The target is the Tetracyclin repressor-like C-terminal group 31 domain-containing protein from Actinomycetes, with this sequence: MGKHGRRRVGTRREQIITYELYTLAARREEFRSITQAWMRASRAALERHFSPEVARAIDAHIEGTALHVALDPAPQTVEQTRRALRQLVRLGATPTGGDS

The starting design is an 82-residue minibinder: MKNKKKKMKKMFKLAEKALEAFLDFFLTDDPDKEEVIEEFEGLFEEMESILEEVEEEDDDEVSRVEARFLVNQVSKYAQLIT

Backbone model:
């Protein structure tokens, strides 16, 4: 019991387990219900703060970078991901047609 | 089923709260977000405690999978704020 910076240990392993769960969800409805419920809840949370388009972009970016951390030999760094997310947030706050 | 259903409902709400704390961290560029980070960490620790309880109970594969899945989802956010 008691040790570790808990979040650093098993990051790759945690992503692999997640993809195994997605495979279960594709085949068994009781697991599909789990993944779908979370997708609905997480989207709702994002949409409380962002337009639907920006919420989708943020969600996809987090999911995609997690995939890359697990599988890409040269993934984005944490700092690059933070910067990308902040830029997406700023785009959601930018007035229409302001930057052309 | 009774206690497990309550645990899983609580686990899901903790995951939702953890996501909100994560978004608060990113919605503000002010580095004095120690309270938000502490809130996130407390929520995540509570989720991990529930996962341990669910994994010790030997009667519901779906609950064990759900608990692990939710911990793994919140873990993606933890990597970005700690």
């Amino acid at each position: 019991m008691g040790k570790h910076g808990r979040r650093r240990v098993g990051t790759r392993r945690e992503q692999i387990i997640t993809y195994e769960l997605y495979t279960l969800a594709a085949r068994r409805e009781e697991f599909r219900s789990i993944t779908q419920a979370w997708m609905r809840a997480s989207r709702a949370a994002l949409e409380r703060h962002f337009s639907p388009e920006v919420a989708r972009a943020i969600d996809a970016h987090i999911e995609g970078t997690a995939l890359h951390v697990a599988l890409d030999p040269a993934p984005q760094t944490v700092e690059q991901t933070r910067r990308a997310l902040r830029q997406l947030v700023r785009l959601g706050a930018t007035p229409t047609g302001g930057d052309s | 089923m009774k206690n497990k259903k309550k645990k899983m409902k609580k686990m899901f709400k903790l995951a939702e709260k953890a996501l909100e704390a994560f978004l608060d961290f990113f919605l503000t560029d002010d580095p004095d977000k120690e309270e938000v980070i502490e809130e996130f960490e407390g929520l995540f620790e509570e989720m991990e405690s529930i996962l341990e309880e669910v994994e010790e109970e030997d009667d519901d594969e779906v609950s064990r999978v759900e608990a692990r899945f939710l911990v793994n989802q919140v873990s993606k956010y933890a990597q970005l704020i700690t």

The site is largely helical. The binder's first helix runs from the target's Trp38 past Leu46 and Phe50 to Leu85 and Arg86. Its third helix covers the target's Phe31, Ile34 and Trp38 and reaches Glu14 and Glu63. All structures and outcomes here are computed, and no binding has been measured. Each candidate is built on and compared with the incumbent, the best design so far. Residues belong to the binder unless marked as the target's.

Under asparagine in place of Thr82, the predicted affinity does not appreciably move. This terminal residue only grazes the target's Arg82, and asparagine adds an equally faint contact with the target's Arg8. The starting design remains the incumbent.

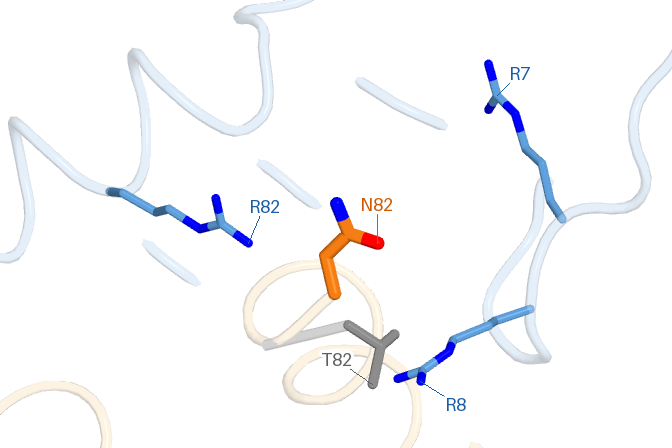
Asparagine in place of Thr82 near target Arg7, Arg8 and Arg82, with the old side chain gray, the new one orange and target residues blue. Each close-up shows one of several predicted models, with close polar atoms joined by dashes; a bond that most other predictions lack is treated as absent in the text.

Applied together, tryptophan in place of Leu23 and tyrosine in place of Ile81 are predicted to be neutral for binding. In the first helix, Leu23 rests on the target's Leu46, and the larger indole also reaches the target's Ala45, Ile58, Ile62 and Leu85. Tyr81 makes no lasting contact. Phe22 leaves the target's Ile62, so the added bulk may partly redistribute existing packing. Neither swap is kept.

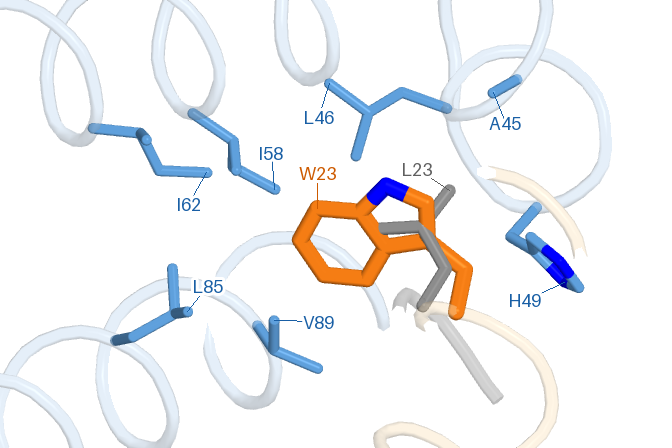
Tryptophan in place of Leu23, with target Ala45, Leu46, Ile58, Ile62 and Leu85.

Introduced into the second helix, arginine in place of Glu45 is a neutral change for modelled binding and is not retained. Neither side chain steadily contacts the target, which probably explains why reversing the charge matters so little.

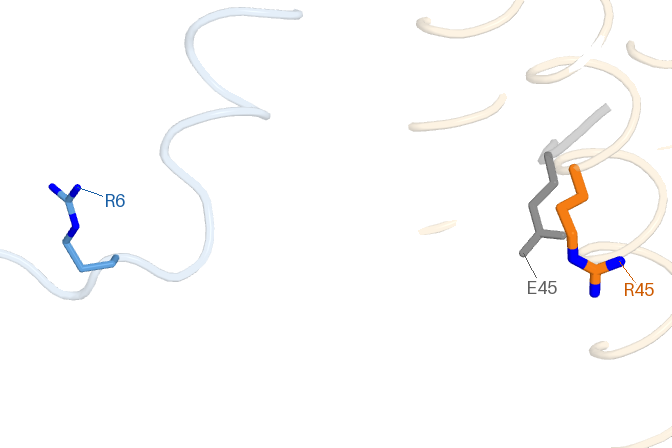
Arginine in place of Glu45, with target Arg6.

With histidine in place of Val62 and tyrosine in place of Gln73, the computed affinity stays about level. Both sit in the third helix. His62 trades packing on the target's Glu30 and Phe31 for contact with its Ile34 and a hydrogen bond to its Ser33. Tyr73 stays against the target's Trp38 and adds a hydrogen bond to its Glu63. Gains and losses may cancel, and the incumbent stands.

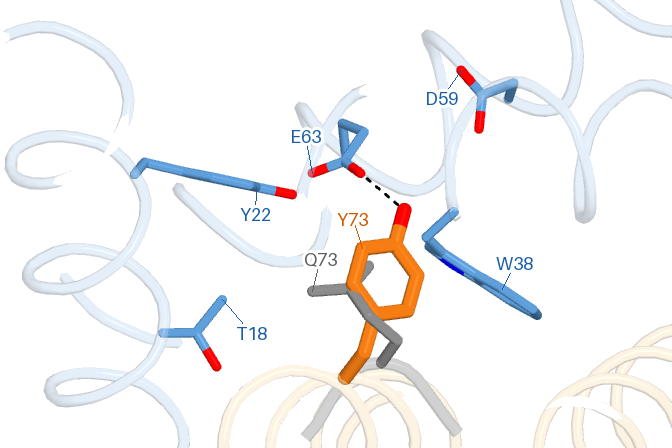
Tyrosine in place of Gln73, with target Trp38 and Glu63.

Applied to the first helix, tyrosine in place of Phe12 is predicted to be beneficial for binding. Both rings lie against the target's Ala37, Trp38 and Ala41, and the hydroxyl makes no identified hydrogen bond. Along the helix, Leu19 gains the target's Leu46 and Phe22 its Leu85, while other contacts lapse. A small shift in seating may be responsible, though the contacts do not settle it. This candidate becomes the incumbent.

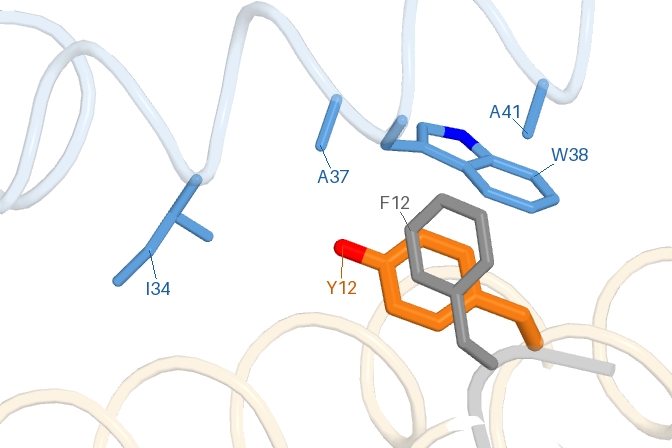
Tyrosine in place of Phe12, with target Ala37, Trp38 and Ala41.

Introduced together, asparagine in place of Thr28 and isoleucine in place of Val62 are an improvement for predicted binding. Loop residue 28 keeps its backbone hydrogen bond to the target's Arg86, although Asp29 loses a salt bridge to that arginine. In the incumbent, Val62 touches the target's Glu30 and Ile34, and the longer isoleucine also reaches its Phe31. Fuller hydrophobic packing is a plausible cause, but neither swap is tested alone. Both are carried forward.

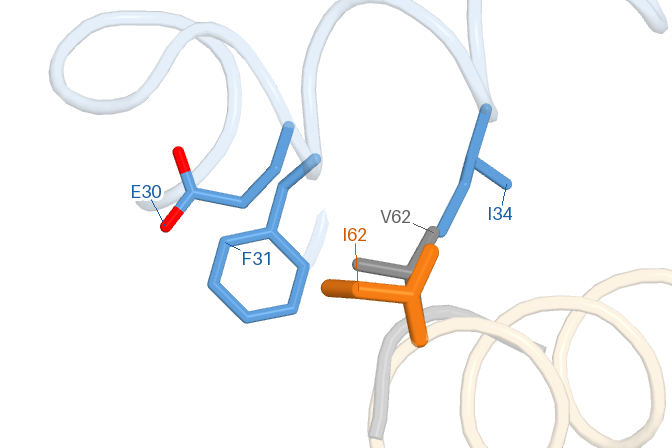
Isoleucine in place of Val62, with target Glu30, Phe31 and Ile34.

Under glutamate in place of Asn28 and isoleucine in place of Lys76, the predicted affinity moves downward. Glu28 adds a backbone hydrogen bond to the target's Arg82. In the third helix, Lys76 lies along the target's Gln15, Ile62 and Ala66 and forms a salt bridge with its Glu63, whereas isoleucine retains only the Gln15 contact. Losing the lysine's reach and charge is the likelier cause, though the swaps are not separated. Both are dropped.

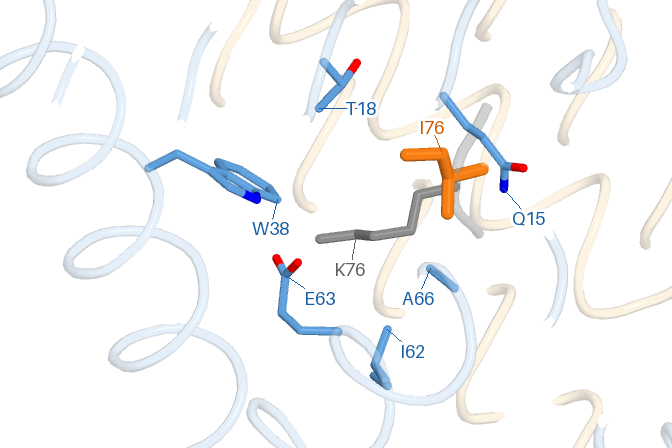
Isoleucine in place of Lys76, with target Gln15, Ile62, Glu63 and Ala66.

Applied to the third helix, histidine in place of Asn72 is predicted to be detrimental to binding. The asparagine hydrogen-bonds to the backbone of the target's Glu14, while histidine rests on the target's Ile17 instead. Arg68 also loses its salt bridge to the target's Glu14, and Ser75 its hydrogen bond to the target's Thr11. The compact amide appears to support this polar network, and it stays.

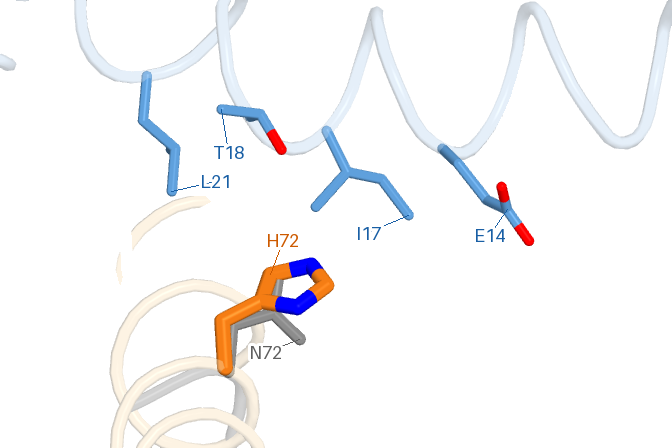
Histidine in place of Asn72, with target Glu14 and Ile17.

Introduced into the first helix, valine in place of Glu20 is a neutral change for computed binding. The glutamate's salt bridge to the target's Arg48 and hydrogen bond to its His49 both vanish, and valine makes no steady contact. Such polar pairs may yield little net benefit when they compete with water. The incumbent is unchanged.

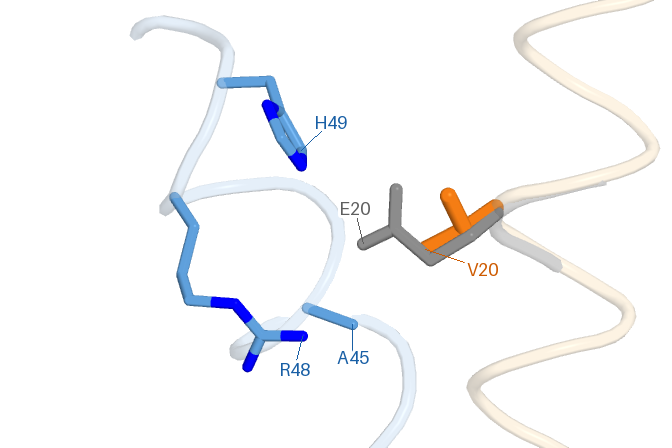
Valine in place of Glu20, with target Arg48 and His49.

With aspartate in place of Leu27, the modelled affinity falls. At the end of the first helix, the leucine nestles against the target's Phe50, Leu85, Arg86 and Val89. Aspartate offers only a backbone hydrogen bond to that arginine. A short, charged side chain seems ill suited to this mostly nonpolar patch, and the swap is discarded.

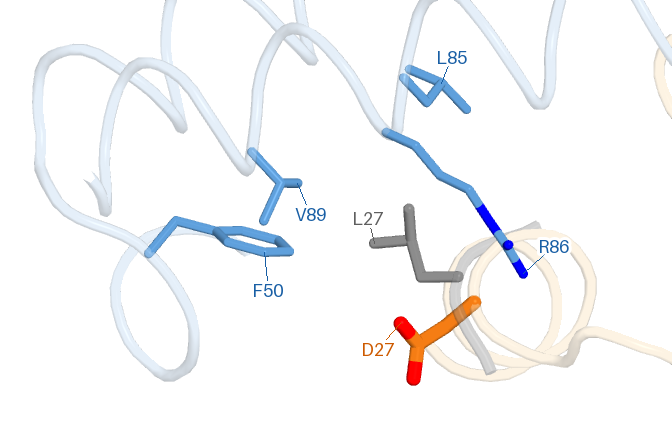
Aspartate in place of Leu27, with target Phe50, Leu85, Arg86 and Val89.

Applied to this binder, serine in place of Ala15 is predicted to be detrimental. Both side chains touch the target's Trp38 from the first helix, but Glu16 now loses that tryptophan and Leu19 loses the target's Ser42. A hydroxyl against the indole may be costly to strip of water, and serine also favors helices less than alanine does. Ala15 is retained.

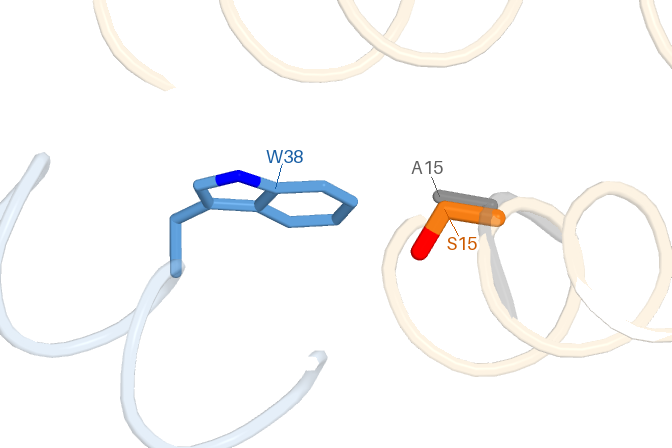
Serine in place of Ala15, with target Trp38.

Introduced into the second helix, aspartate in place of Glu41 is a neutral change for predicted binding. The glutamate only brushes the target's Arg8, whereas aspartate hydrogen-bonds to its backbone. That arginine also pairs with Glu48 but approaches the like charge of Arg68, and packing on the target's Val9 is lost. These effects may offset one another, and the swap is not adopted.

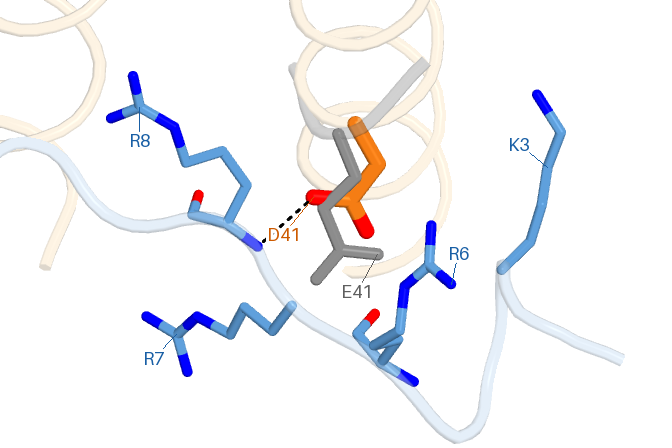
Aspartate in place of Glu41, with target Arg6, Arg7 and Arg8.

Under lysine in place of Glu66 and phenylalanine in place of Leu70, the computed affinity moves downward. These third-helix positions keep their respective contacts with the target's Ile34 and Trp38. However, Tyr12 loses the target's Ala37 and Trp38, and Glu16 also leaves that tryptophan. The bulkier Phe70 may crowd the first helix, although the charge reversal could contribute. Neither swap is kept.

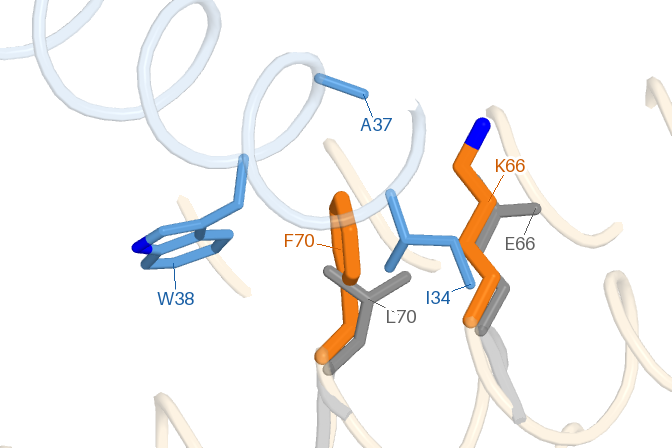
Lysine in place of Glu66 and phenylalanine in place of Leu70, with target Ile34, Ala37 and Trp38.

Applied together, tyrosine in place of Ala15 and aspartate in place of Leu27 are predicted to be detrimental to binding. Tyr15 hydrogen-bonds to the target's Trp38 and reaches its Ser42, while Asp27 again forfeits the leucine's hydrophobic packing. Since aspartate is unfavorable by itself, the tyrosine's own effect is unclear, beyond failing to make up the loss. The incumbent stands.

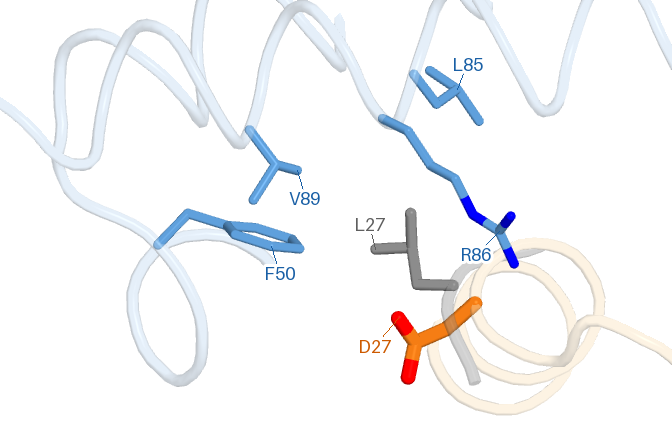
Aspartate in place of Leu27, with target Phe50, Leu85, Arg86 and Val89.

Introduced late in the third helix, asparagine in place of Gln79 is a neutral change for modelled binding. The glutamine lies against the target's Gly10, Thr11 and Val69. The shorter amide keeps the glycine contact and hydrogen-bonds to the threonine's backbone, apparently an even exchange. It is not carried forward.

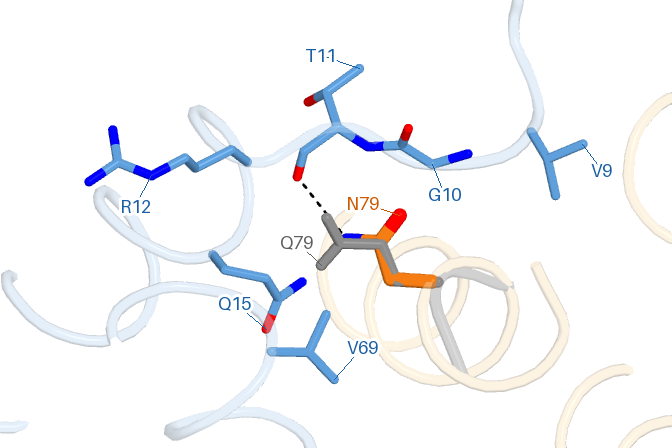
Asparagine in place of Gln79, with target Gly10, Thr11 and Val69.

With valine in place of Leu23 and glycine in place of Lys76, the predicted affinity drops sharply. Valine still touches the target's Phe50 but no longer its Leu46. Glycine gives up the lysine's packing and its salt bridge to the target's Glu63, leaving only a faint contact with the target's Gln15, and may also loosen the helix. Both main helices lose contacts, so the cost cannot be assigned to either swap. Both are discarded.

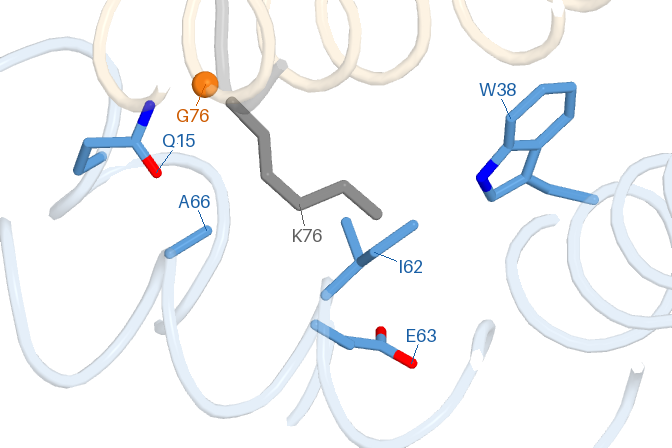
Glycine in place of Lys76, with target Gln15, Ile62, Glu63 and Ala66.

Applied together, tyrosine in place of Phe22 and proline in place of Asn72 are predicted to be detrimental to binding. Tyr22 preserves the first helix's packing on the target's Ile62 and Leu85. Pro72 touches the target's Glu14 and Ile17 but cannot donate the asparagine's hydrogen bond, and it may distort the helix. The neighboring Arg68 and Ser75 lose the same bonds as with histidine, which points to position 72 without clearing Tyr22. Neither is kept.

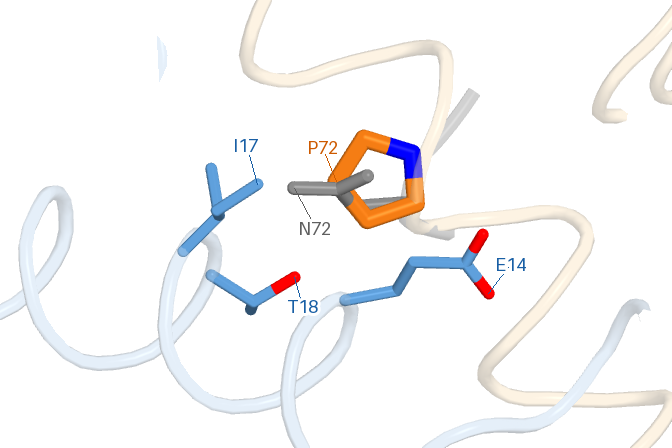
Proline in place of Asn72, with target Glu14 and Ile17.

Introduced early in the third helix, aspartate in place of Glu61 is a neutral change for computed binding. In the incumbent, the glutamate only skims the target's Phe31, so shortening it probably sacrifices little. Glu61 stays.

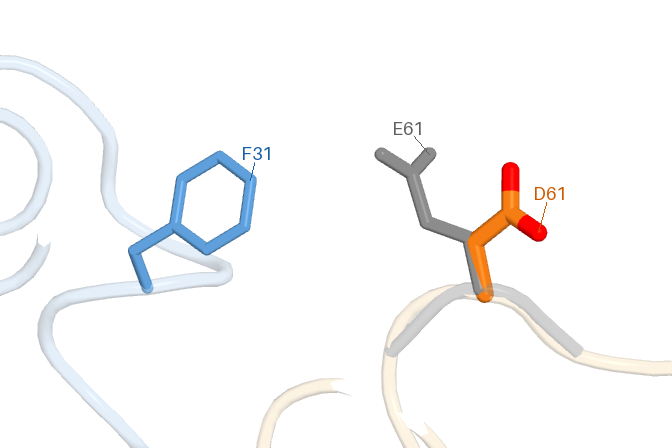
Aspartate in place of Glu61, with target Phe31.

Under serine in place of Gln79 and valine in place of Ile81, the predicted affinity holds about steady. Of the glutamine's partners, serine keeps only the target's Gly10, while valine grazes the target's Val78 as isoleucine does. Arg68 and Ser75 lose their bonds here too, which suggests that those losses alone do not explain the results at position 72. The incumbent is retained.

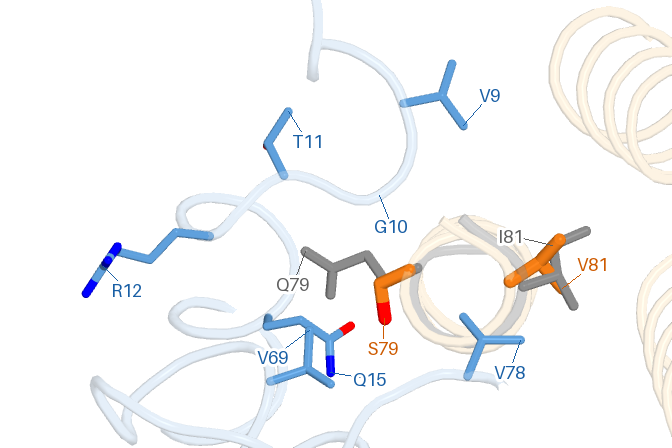
Serine in place of Gln79 and valine in place of Ile81, with target Gly10, Thr11, Val69 and Val78.

The best design overall carries tyrosine in place of Phe12, asparagine in place of Thr28 and isoleucine in place of Val62. It has a confidently modelled interface and is predicted to bind better than the starting design: MKNKKKKMKKMYKLAEKALEAFLDFFLNDDPDKEEVIEEFEGLFEEMESILEEVEEEDDDEISRVEARFLVNQVSKYAQLIT

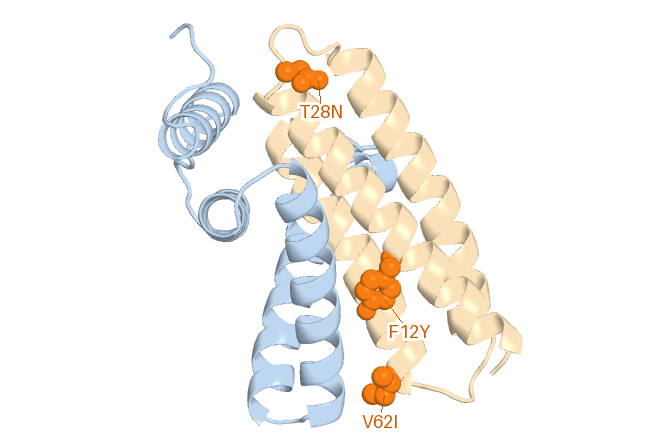
The final complex, with the target pale blue, the binder pale orange and side chains that differ from the start as orange spheres.

The predictions favor a binder that covers this target's hydrophobic surfaces closely. Around the target's Trp38, they prefer tyrosine to phenylalanine at position 12 and alanine to serine at 15, with the untested Phe69 also packing there. They favor leucine at 27 against the target's Phe50, Leu85 and Val89. With less certainty, because these swaps come in pairs, they favor isoleucine at 62 against the target's Phe31 and Ile34, alongside Asn28, and a side chain at least as large as leucine at 23.

Among polar contacts, the predictions favor the small amide of Asn72 at the backbone of the target's Glu14 and, probably, the long, positive Lys76 at the target's Glu63. Positions 20, 41, 45, 61, 79, 81 and 82 tolerate the swaps tried, so an extra hydrogen bond or salt bridge need not raise predicted affinity. The changes to avoid are aspartate at 27, serine at 15, histidine or proline at 72, shortening Lys76, and combining Lys66 with Phe70.